The target is a DUF6799 domain-containing protein from Luteolibacter: MKTTSIALAILPLLTANVMARPFDSIQPTRSGGLSSTSRITTTDRLMKMDDRVVIVRQGRAIPMTAETTLTNGSRVSLDGTLISQSGSRQKLPDCTVLGPDGGRVPDHASRVVMIDGQMMVMRDGATRRMEMSTSLGSGRTVTQDGYLIEGSRKREIPEGAIFTIGSSAR

The starting design is a 75-residue minibinder: SEEDKKEMEEMMKQMEEALDRIAKAPKKSDERLEAVMEFFKVFSKFLKAIKEKGLKGYMLNALILESQFSDIMSQ

Predicted starting complex, target first:
Amino acid sequence: MKTTSIALAILPLLTANVMARPFDSIQPTRSGGLSSTSRITTTDRLMKMDDRVVIVRQGRAIPMTAETTLTNGSRVSLDGTLISQSGSRQKLPDCTVLGPDGGRVPDHASRVVMIDGQMMVMRDGATRRMEMSTSLGSGRTVTQDGYLIEGSRKREIPEGAIFTIGSSAR
Amino acid sequence: SEEDKKEMEEMMKQMEEALDRIAKAPKKSDERLEAVMEFFKVFSKFLKAIKEKGLKGYMLNALILESQFSDIMSQ
Repeated sequence: MKTTSIALAILPLLTANVMARPFDSIQPTRSGGLSSTSRITTTDRLMKMDDRVVIVRQGRAIPMTAETTLTNGSRVSLDGTLISQSGSRQKLPDCTVLGPDGGRVPDHASRVVMIDGQMMVMRDGATRRMEMSTSLGSGRTVTQDGYLIEGSRKREIPEGAIFTIGSSAR
Repeated sequence: SEEDKKEMEEMMKQMEEALDRIAKAPKKSDERLEAVMEFFKVFSKFLKAIKEKGLKGYMLNALILESQFSDIMSQ
């Protein structure tokens, strides 16, 4: 029963992989069926491609049609320029991936994942049960019992959430 | 190269198959965990190949697959 819905979502990815330019077929519209607002979510990723920016959200790539403000207060312009709160501008290299907090997502990066109530760590090609709190970098920590700590805030991690371990994390 | 494209497409098929297995498996089952571990095993290889072979065009596919994993697990 549930497999039918997931099979439909998987098929477009198989065909799109051969092209390596999926965003050329994405047409920004007033209503694209997925949220097109500039409000970024915790699971979103932004990727610069060919002087454009793509938002990856809910299993799909969506062209960014409005400047997006990241949770660190930086803004990303439509052409892939990162604008700090101070107004400093930096053109992102092609294929740069940003998390919602403005952190760069390295292409080799390790992950922490909530799976069936259990925090897991994907590192060095292996995925193992999280046995102790894991630092993500940038003042963020994931506890083994499934909480994200950001400064003074503590939030429950939902099922299936994935966080990237930053390159500066040990 | 055509060999690199074929290798990447095979890894993508493996990840898609693992996602299907995750979706079909009962929550909190050993079957689901095994499928999740297979997904991330291939995902790690996929990212490594992108980096080592300079196949930056596949990075978007990797992000989409990761996002689909999260979406499936959250349902």

The site lies mostly on the target's strands, which offer hydrophobic surface around Met47, Val56 and Val97 and around Val113, Met122 and Ile162. Polar partners include target Arg111 and the loop residues Asp107, His108 and Asp116. The binder meets them mainly with helices 2 and 3.

All structures and binding outcomes here are computed, not measured. Each round mutates the parent, the best binder so far.

## Round 1: positions 20 and 44

We begin with Asp20→Glu + Ser44→Asp. Asp20, on helix 1, has no lasting contact with the target, while Ser44, on helix 2, rests against target Met122. The model suggests that the pair raises affinity, and it becomes the parent.

The binder shifts, and Asp44 hydrogen-bonds to target His108 and the Gly125 backbone. Glu20 stays out of contact. The carboxylate's new bonds are a plausible cause, though this round cannot separate the mutations.

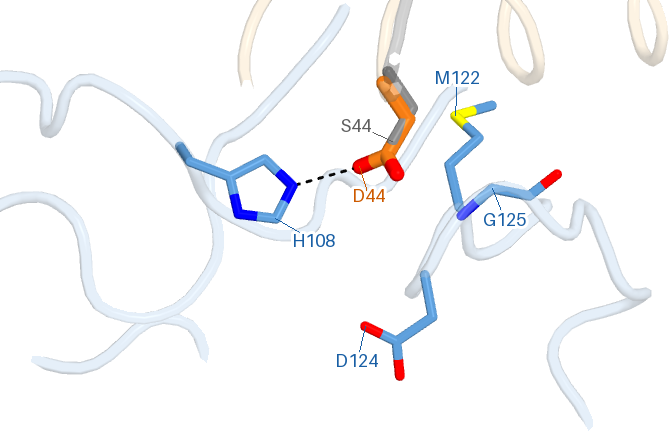
Ser44→Asp, with the old side chain gray, the new one orange, and target His108, Met122, Asp124 and Gly125 blue. Each close-up shows one of several predicted models, with close polar atoms joined by dashes; only those that persist from model to model count as bonds in the text.

## Round 2: position 58

Tyr58→Phe removes the hydroxyl from a helix 3 residue lying against target Val18. On this prediction, binding would be about the same, so the parent stays. The pose moves and the Val18 contact disappears, which suggests it contributes little.

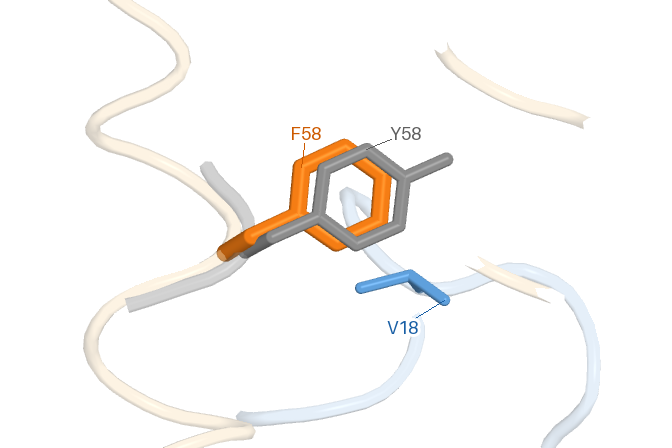
Tyr58→Phe beside target Val18.

## Round 3: positions 69 and 70

Phe69→Met + Ser70→His alters helix 3, where Phe69 sits on target Val113 and Ile162 and Ser70 hydrogen-bonds to the target's Gly160 backbone. According to the prediction, this variant binds worse than the parent and is dropped.

Met69 only grazes Ile162. His70 touches target Thr43, Gly160 and Ala161 but lacks the hydrogen bond. Losing either the ring's packing or that bond could explain the decline.

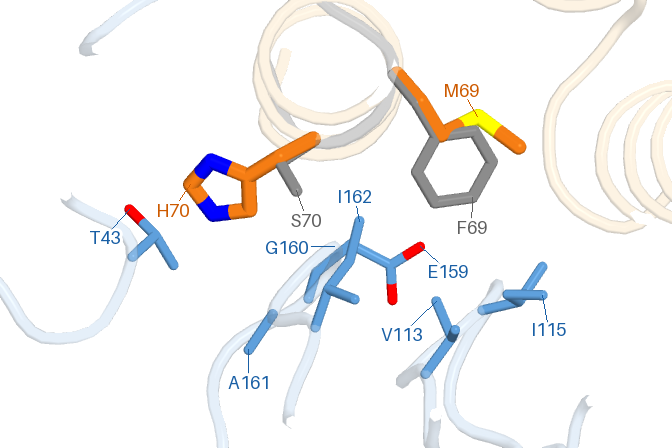
Phe69→Met + Ser70→His among target Thr43, Val113, Gly160, Ala161 and Ile162.

## Round 4: position 37

Met37→Lys replaces a helix 2 residue that just brushes target Thr127. In our computational screen, it is predicted to strengthen binding, and it joins the parent. Lys37 touches Thr127 just as lightly, so the contacts do not explain the gain.

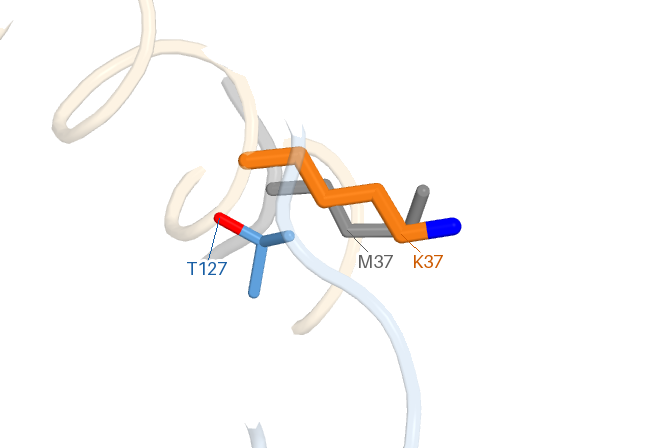
Met37→Lys near target Thr127.

## Round 5: positions 20 and 44

Glu20→Asp + Asp44→Ser restores two starting residues. Glu20 has no steady partner, whereas Asp44 hydrogen-bonds to target His108 and Gly125. The model suggests that affinity falls, and the parent is retained.

In a shifted pose, Ser44 merely skims its target neighbors and makes neither bond. Serine is probably too short to do the aspartate's job, although position 20 again changes alongside it.

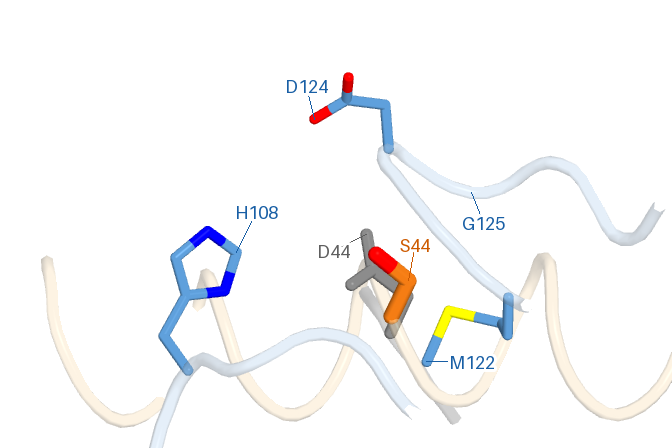
Asp44→Ser with target His108, Met122, Asp124 and Gly125.

## Round 6: positions 59 and 71

Next comes Met59→Lys + Asp71→His, both on helix 3. Met59 lies against target Met47 and Asp107, and Asp71 against target Gln58. On this prediction, the pair would make binding stronger, and both are carried forward.

As the pose adjusts, Lys59 keeps the Met47 contact, forms a salt bridge with Asp107 and hydrogen-bonds to the target's Cys95 backbone. His71 still touches Gln58. Lysine seems suited to this mixed surface, offering a hydrocarbon stem and a charged tip, but its share of the gain is not isolated.

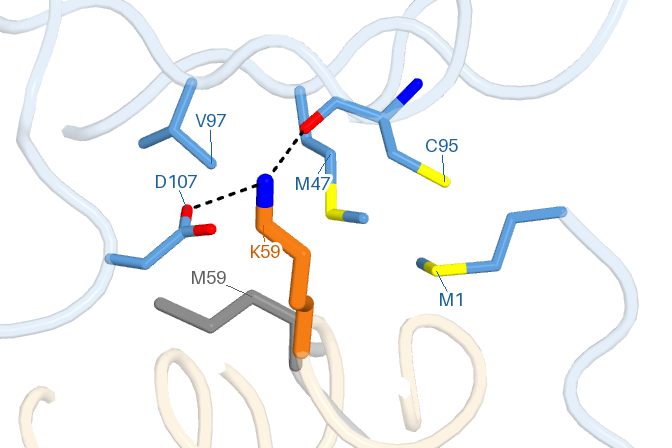
Met59→Lys with target Met47, Cys95, Val97 and Asp107.

## Round 7: positions 59 and 63

Lys59→Met + Leu63→Val changes that lysine and a leucine one turn along, which nestles among target Arg45, Met47, Val56 and Val97. According to the prediction, the variant binds far worse than the parent and is discarded.

Met59 touches Met47 and Val97 but loses the salt bridge and hydrogen bond, while the shorter Val63 no longer reaches Met47. Both losses may contribute.

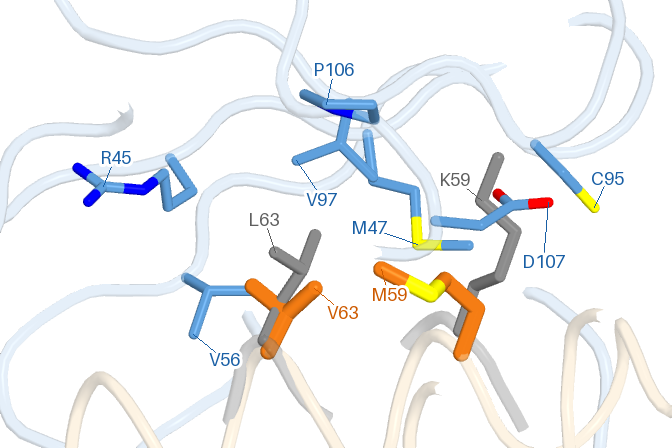
Lys59→Met + Leu63→Val among target Arg45, Met47, Val56, Cys95, Val97 and Asp107.

## Round 8: positions 37 and 66

The mutations are Lys37→Arg + Glu66→Lys. Lys37 grazes target Thr127, and Glu66, on helix 3, touches target Ile162 and forms a salt bridge with target Arg111. Our screen predicts weaker binding, so the parent stands.

Arg37 gains a hydrogen bond to the Thr127 backbone, but Lys66 loses the salt bridge. The binder moves, and its Asp44 leaves target His108 for Arg111. Reversing the charge beside an arginine is the likelier culprit.

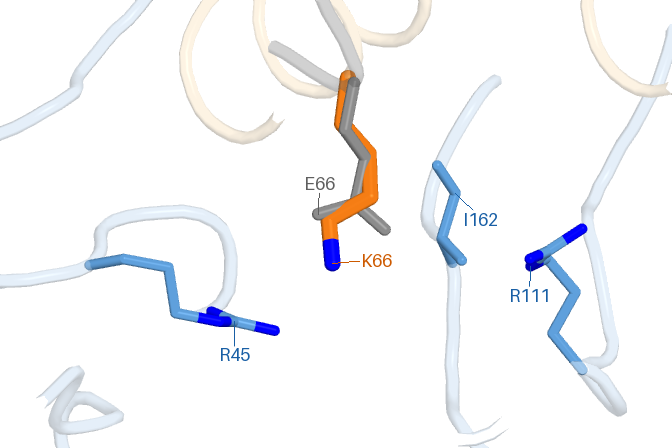
Glu66→Lys with target Arg45, Arg111 and Ile162.

## Round 9: positions 40 and 61

Phe40→Val + Asn61→Tyr involves both interface helices. Phe40, on helix 2, covers target Val113, Met122 and Ile162, while Asn61 has no stable contact. The model suggests much lower affinity, and neither mutation is kept.

In the altered pose, Val40 touches target Met122 and Gly125 but misses Val113 and Ile162, and Tyr61 scarcely reaches target Ala7. Valine is probably too small to span this hydrophobic patch.

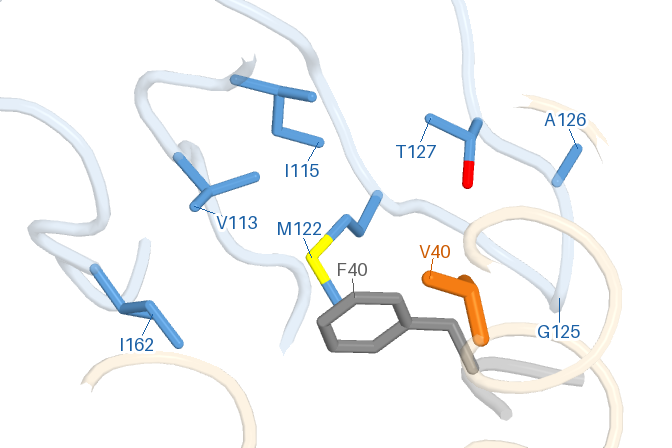
Phe40→Val with target Val113, Met122, Gly125 and Ile162.

## Round 10: positions 16 and 64

In Glu16→Gln + Ile64→Met, the helix 1 glutamate starts out brushing target Ile10, and the helix 3 isoleucine meets target Ala61. On this prediction, binding would be essentially no different, and the parent stays.

Gln16 contacts target Leu14, and Met64 reaches target Leu13 as well as Ala61. These additions near the target's N-terminus appear to bring little.

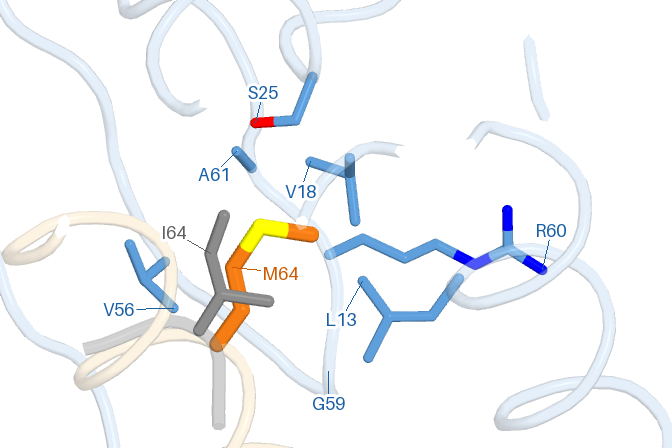
Ile64→Met with target Leu13, Val56, Arg60 and Ala61.

## Round 11: positions 60 and 61

Leu60→Phe + Asn61→Gln changes neighbors on helix 3. Leu60 rests on target Met47, Met49 and Ala61, and Asn61 has no regular partner. According to the prediction, the variant binds much like the parent, which is retained.

Phe60 keeps those contacts and adds target Pro22 and Phe23, while Gln61 reaches target Val18. Binder Lys59 loses touch with Met47, however, so gains and losses may cancel.

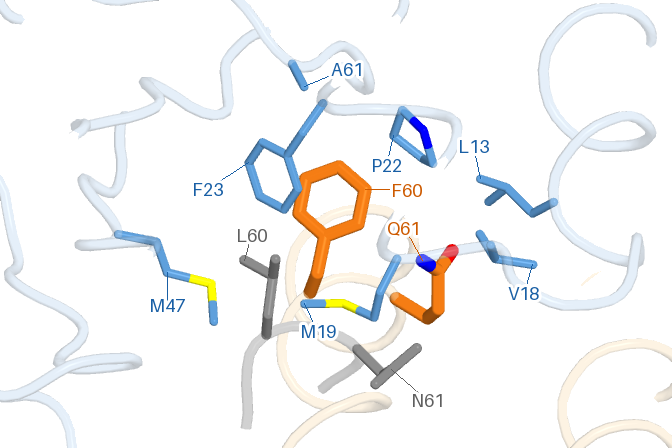
Leu60→Phe + Asn61→Gln among target Val18, Pro22, Phe23, Met47 and Ala61.

## Round 12: positions 16 and 28

Glu16→Tyr + Lys28→Phe introduces aromatic rings. Glu16 lightly touches target Ile10, and Lys28, in a binder loop, lies against target Asp116 and makes a backbone hydrogen bond to it. Our screen predicts roughly unchanged binding, so neither is adopted.

Those contacts survive a shift in pose. A backbone bond needs no particular side chain, which may explain the tolerance at position 28.

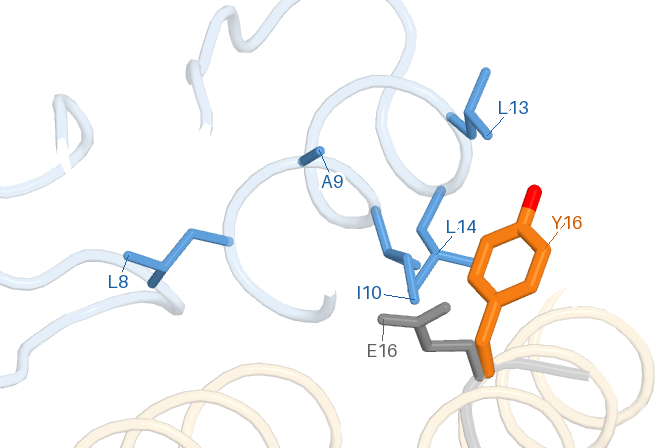
Glu16→Tyr near target Ile10, Leu13 and Leu14.

## Round 13: positions 43 and 59

The pair is Phe43→Arg + Lys59→Met. Phe43, on helix 2, leans on target Arg111, and Lys59 bonds to target Cys95 and Asp107. The model suggests that affinity ends up far lower, and the parent stays.

Arg43 puts a positive charge near Arg111, and Met59 again gives up the polar bonds. The binder shifts, and its Asp44 loses its hydrogen bonds too. Repulsion and lost anchoring probably combine.

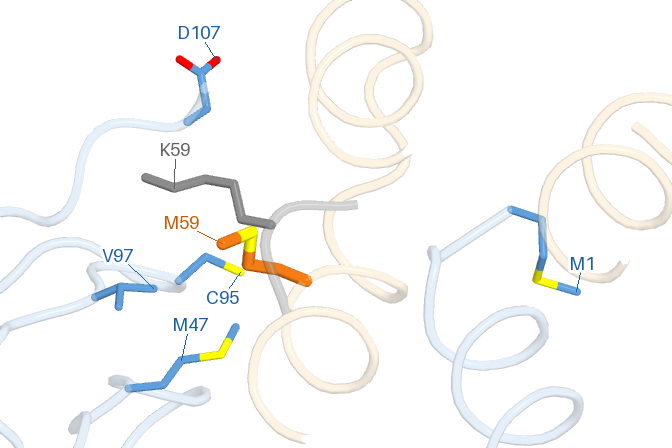
Lys59→Met with target Met47, Cys95, Val97 and Asp107.

## Round 14: positions 66 and 69

Glu66→Asp + Phe69→Tyr shortens the acid paired with target Arg111 and adds a hydroxyl to the ring on target Val113 and Ile162. On this prediction, binding would be much weaker, and the variant is set aside.

With the pose changed, Asp66 hardly reaches Arg111, and Tyr69 keeps only Ile162. The salt bridge may need glutamate's length, and the hydrophobic patch may disfavor a hydroxyl.

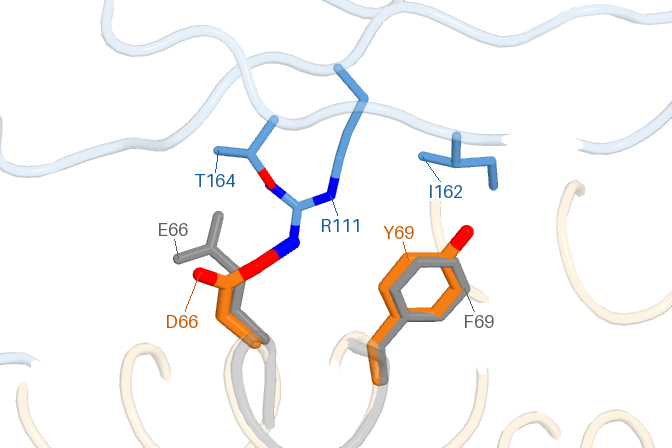
Glu66→Asp + Phe69→Tyr near target Arg111, Ile162 and Thr164, with the old binder superposed on the new pose.

## Round 15: position 20

Glu20→Asp, now alone, changes a residue with no steady target contact. According to the prediction, the variant binds about as well as the parent, so Glu20 remains. Asp20 finds no partner either. This points to position 44 as the source of the effects in rounds 1 and 5.

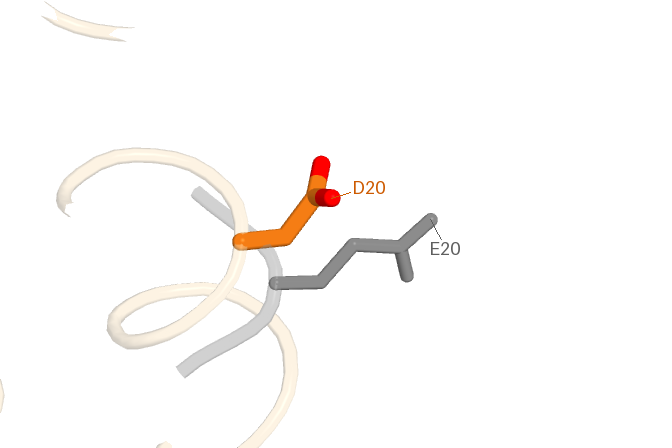
Glu20→Asp, with no target residue close enough to draw.

## Round 16: positions 44 and 47

Asp44→Leu + Leu47→Phe alters helix 2. Asp44 hydrogen-bonds to target His108 and Gly125, while Leu47 skims target Asp107, His108 and Arg111. Our screen predicts greatly weakened binding, and the parent is kept.

The binder resettles, with Leu44 against target Ala109, Met122 and Gly125, and Phe47 against Asp107, His108 and Ala109. Nonpolar contact apparently cannot replace the aspartate's hydrogen bonds, though the bulkier Phe47 may also hurt.

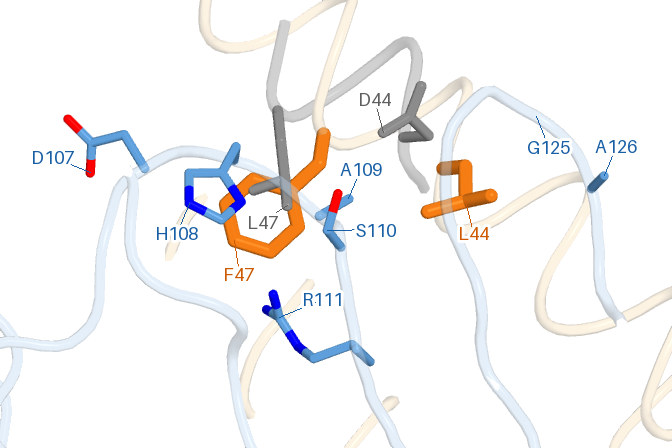
Asp44→Leu + Leu47→Phe among target Asp107, His108, Ala109, Arg111 and Gly125.

## Round 17: positions 34 and 43

Glu34→Lys + Phe43→Leu also lies on helix 2. Glu34 has no persistent contact, and Phe43 rests against target Arg111. The model suggests higher affinity, and the variant becomes the parent.

Lys34 remains out of contact, and Leu43 only brushes Arg111. The pose shifts, bringing binder Lys37 against target Thr127 and binder Phe69 against target Gly160. Better seating may be the reason, but neither mutation can be credited alone.

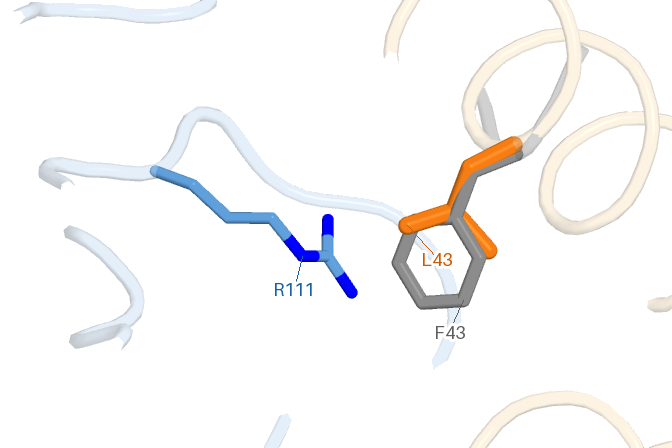
Phe43→Leu beside target Arg111.

## What the target wants

The best design overall comes from round 17 and carries Asp20→Glu + Glu34→Lys + Met37→Lys + Phe43→Leu + Ser44→Asp + Met59→Lys + Asp71→His. It is predicted to bind far better than the starting design, and its interface is modelled with confidence.

Its sequence is: SEEDKKEMEEMMKQMEEALERIAKAPKKSDERLKAVKEFFKVLDKFLKAIKEKGLKGYKLNALILESQFSHIMSQ

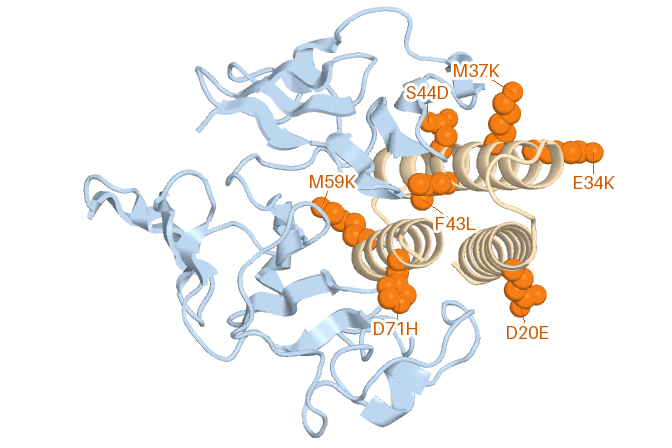
The final complex, with the target pale blue, the binder pale orange, and side chains that differ from the start as orange spheres.

The predictions favor a hydrophobic face supported by well-placed polar groups. On the binder, Phe40 and Phe69 cover the patch around target Val113 and Ile162, while Leu60 and Leu63 cover the one around target Met47. Asp44 hydrogen-bonds to target His108 and Gly125, Lys59 engages target Asp107 and Cys95, Glu66 pairs with target Arg111, and Ser70 bonds to the target's Gly160 backbone. Lysine is also favored over methionine at binder position 37, for unclear reasons.

The predictions argue against shrinking binder residues 40 or 63, replacing Phe69 with methionine or tyrosine, removing the charge at 44 or 59, shortening Glu66, or placing a positive charge at 43 or 66, near target Arg111. These cautions come from paired mutations, so each is an inference. Extra contacts with the target's N-terminal stretch show no predicted benefit.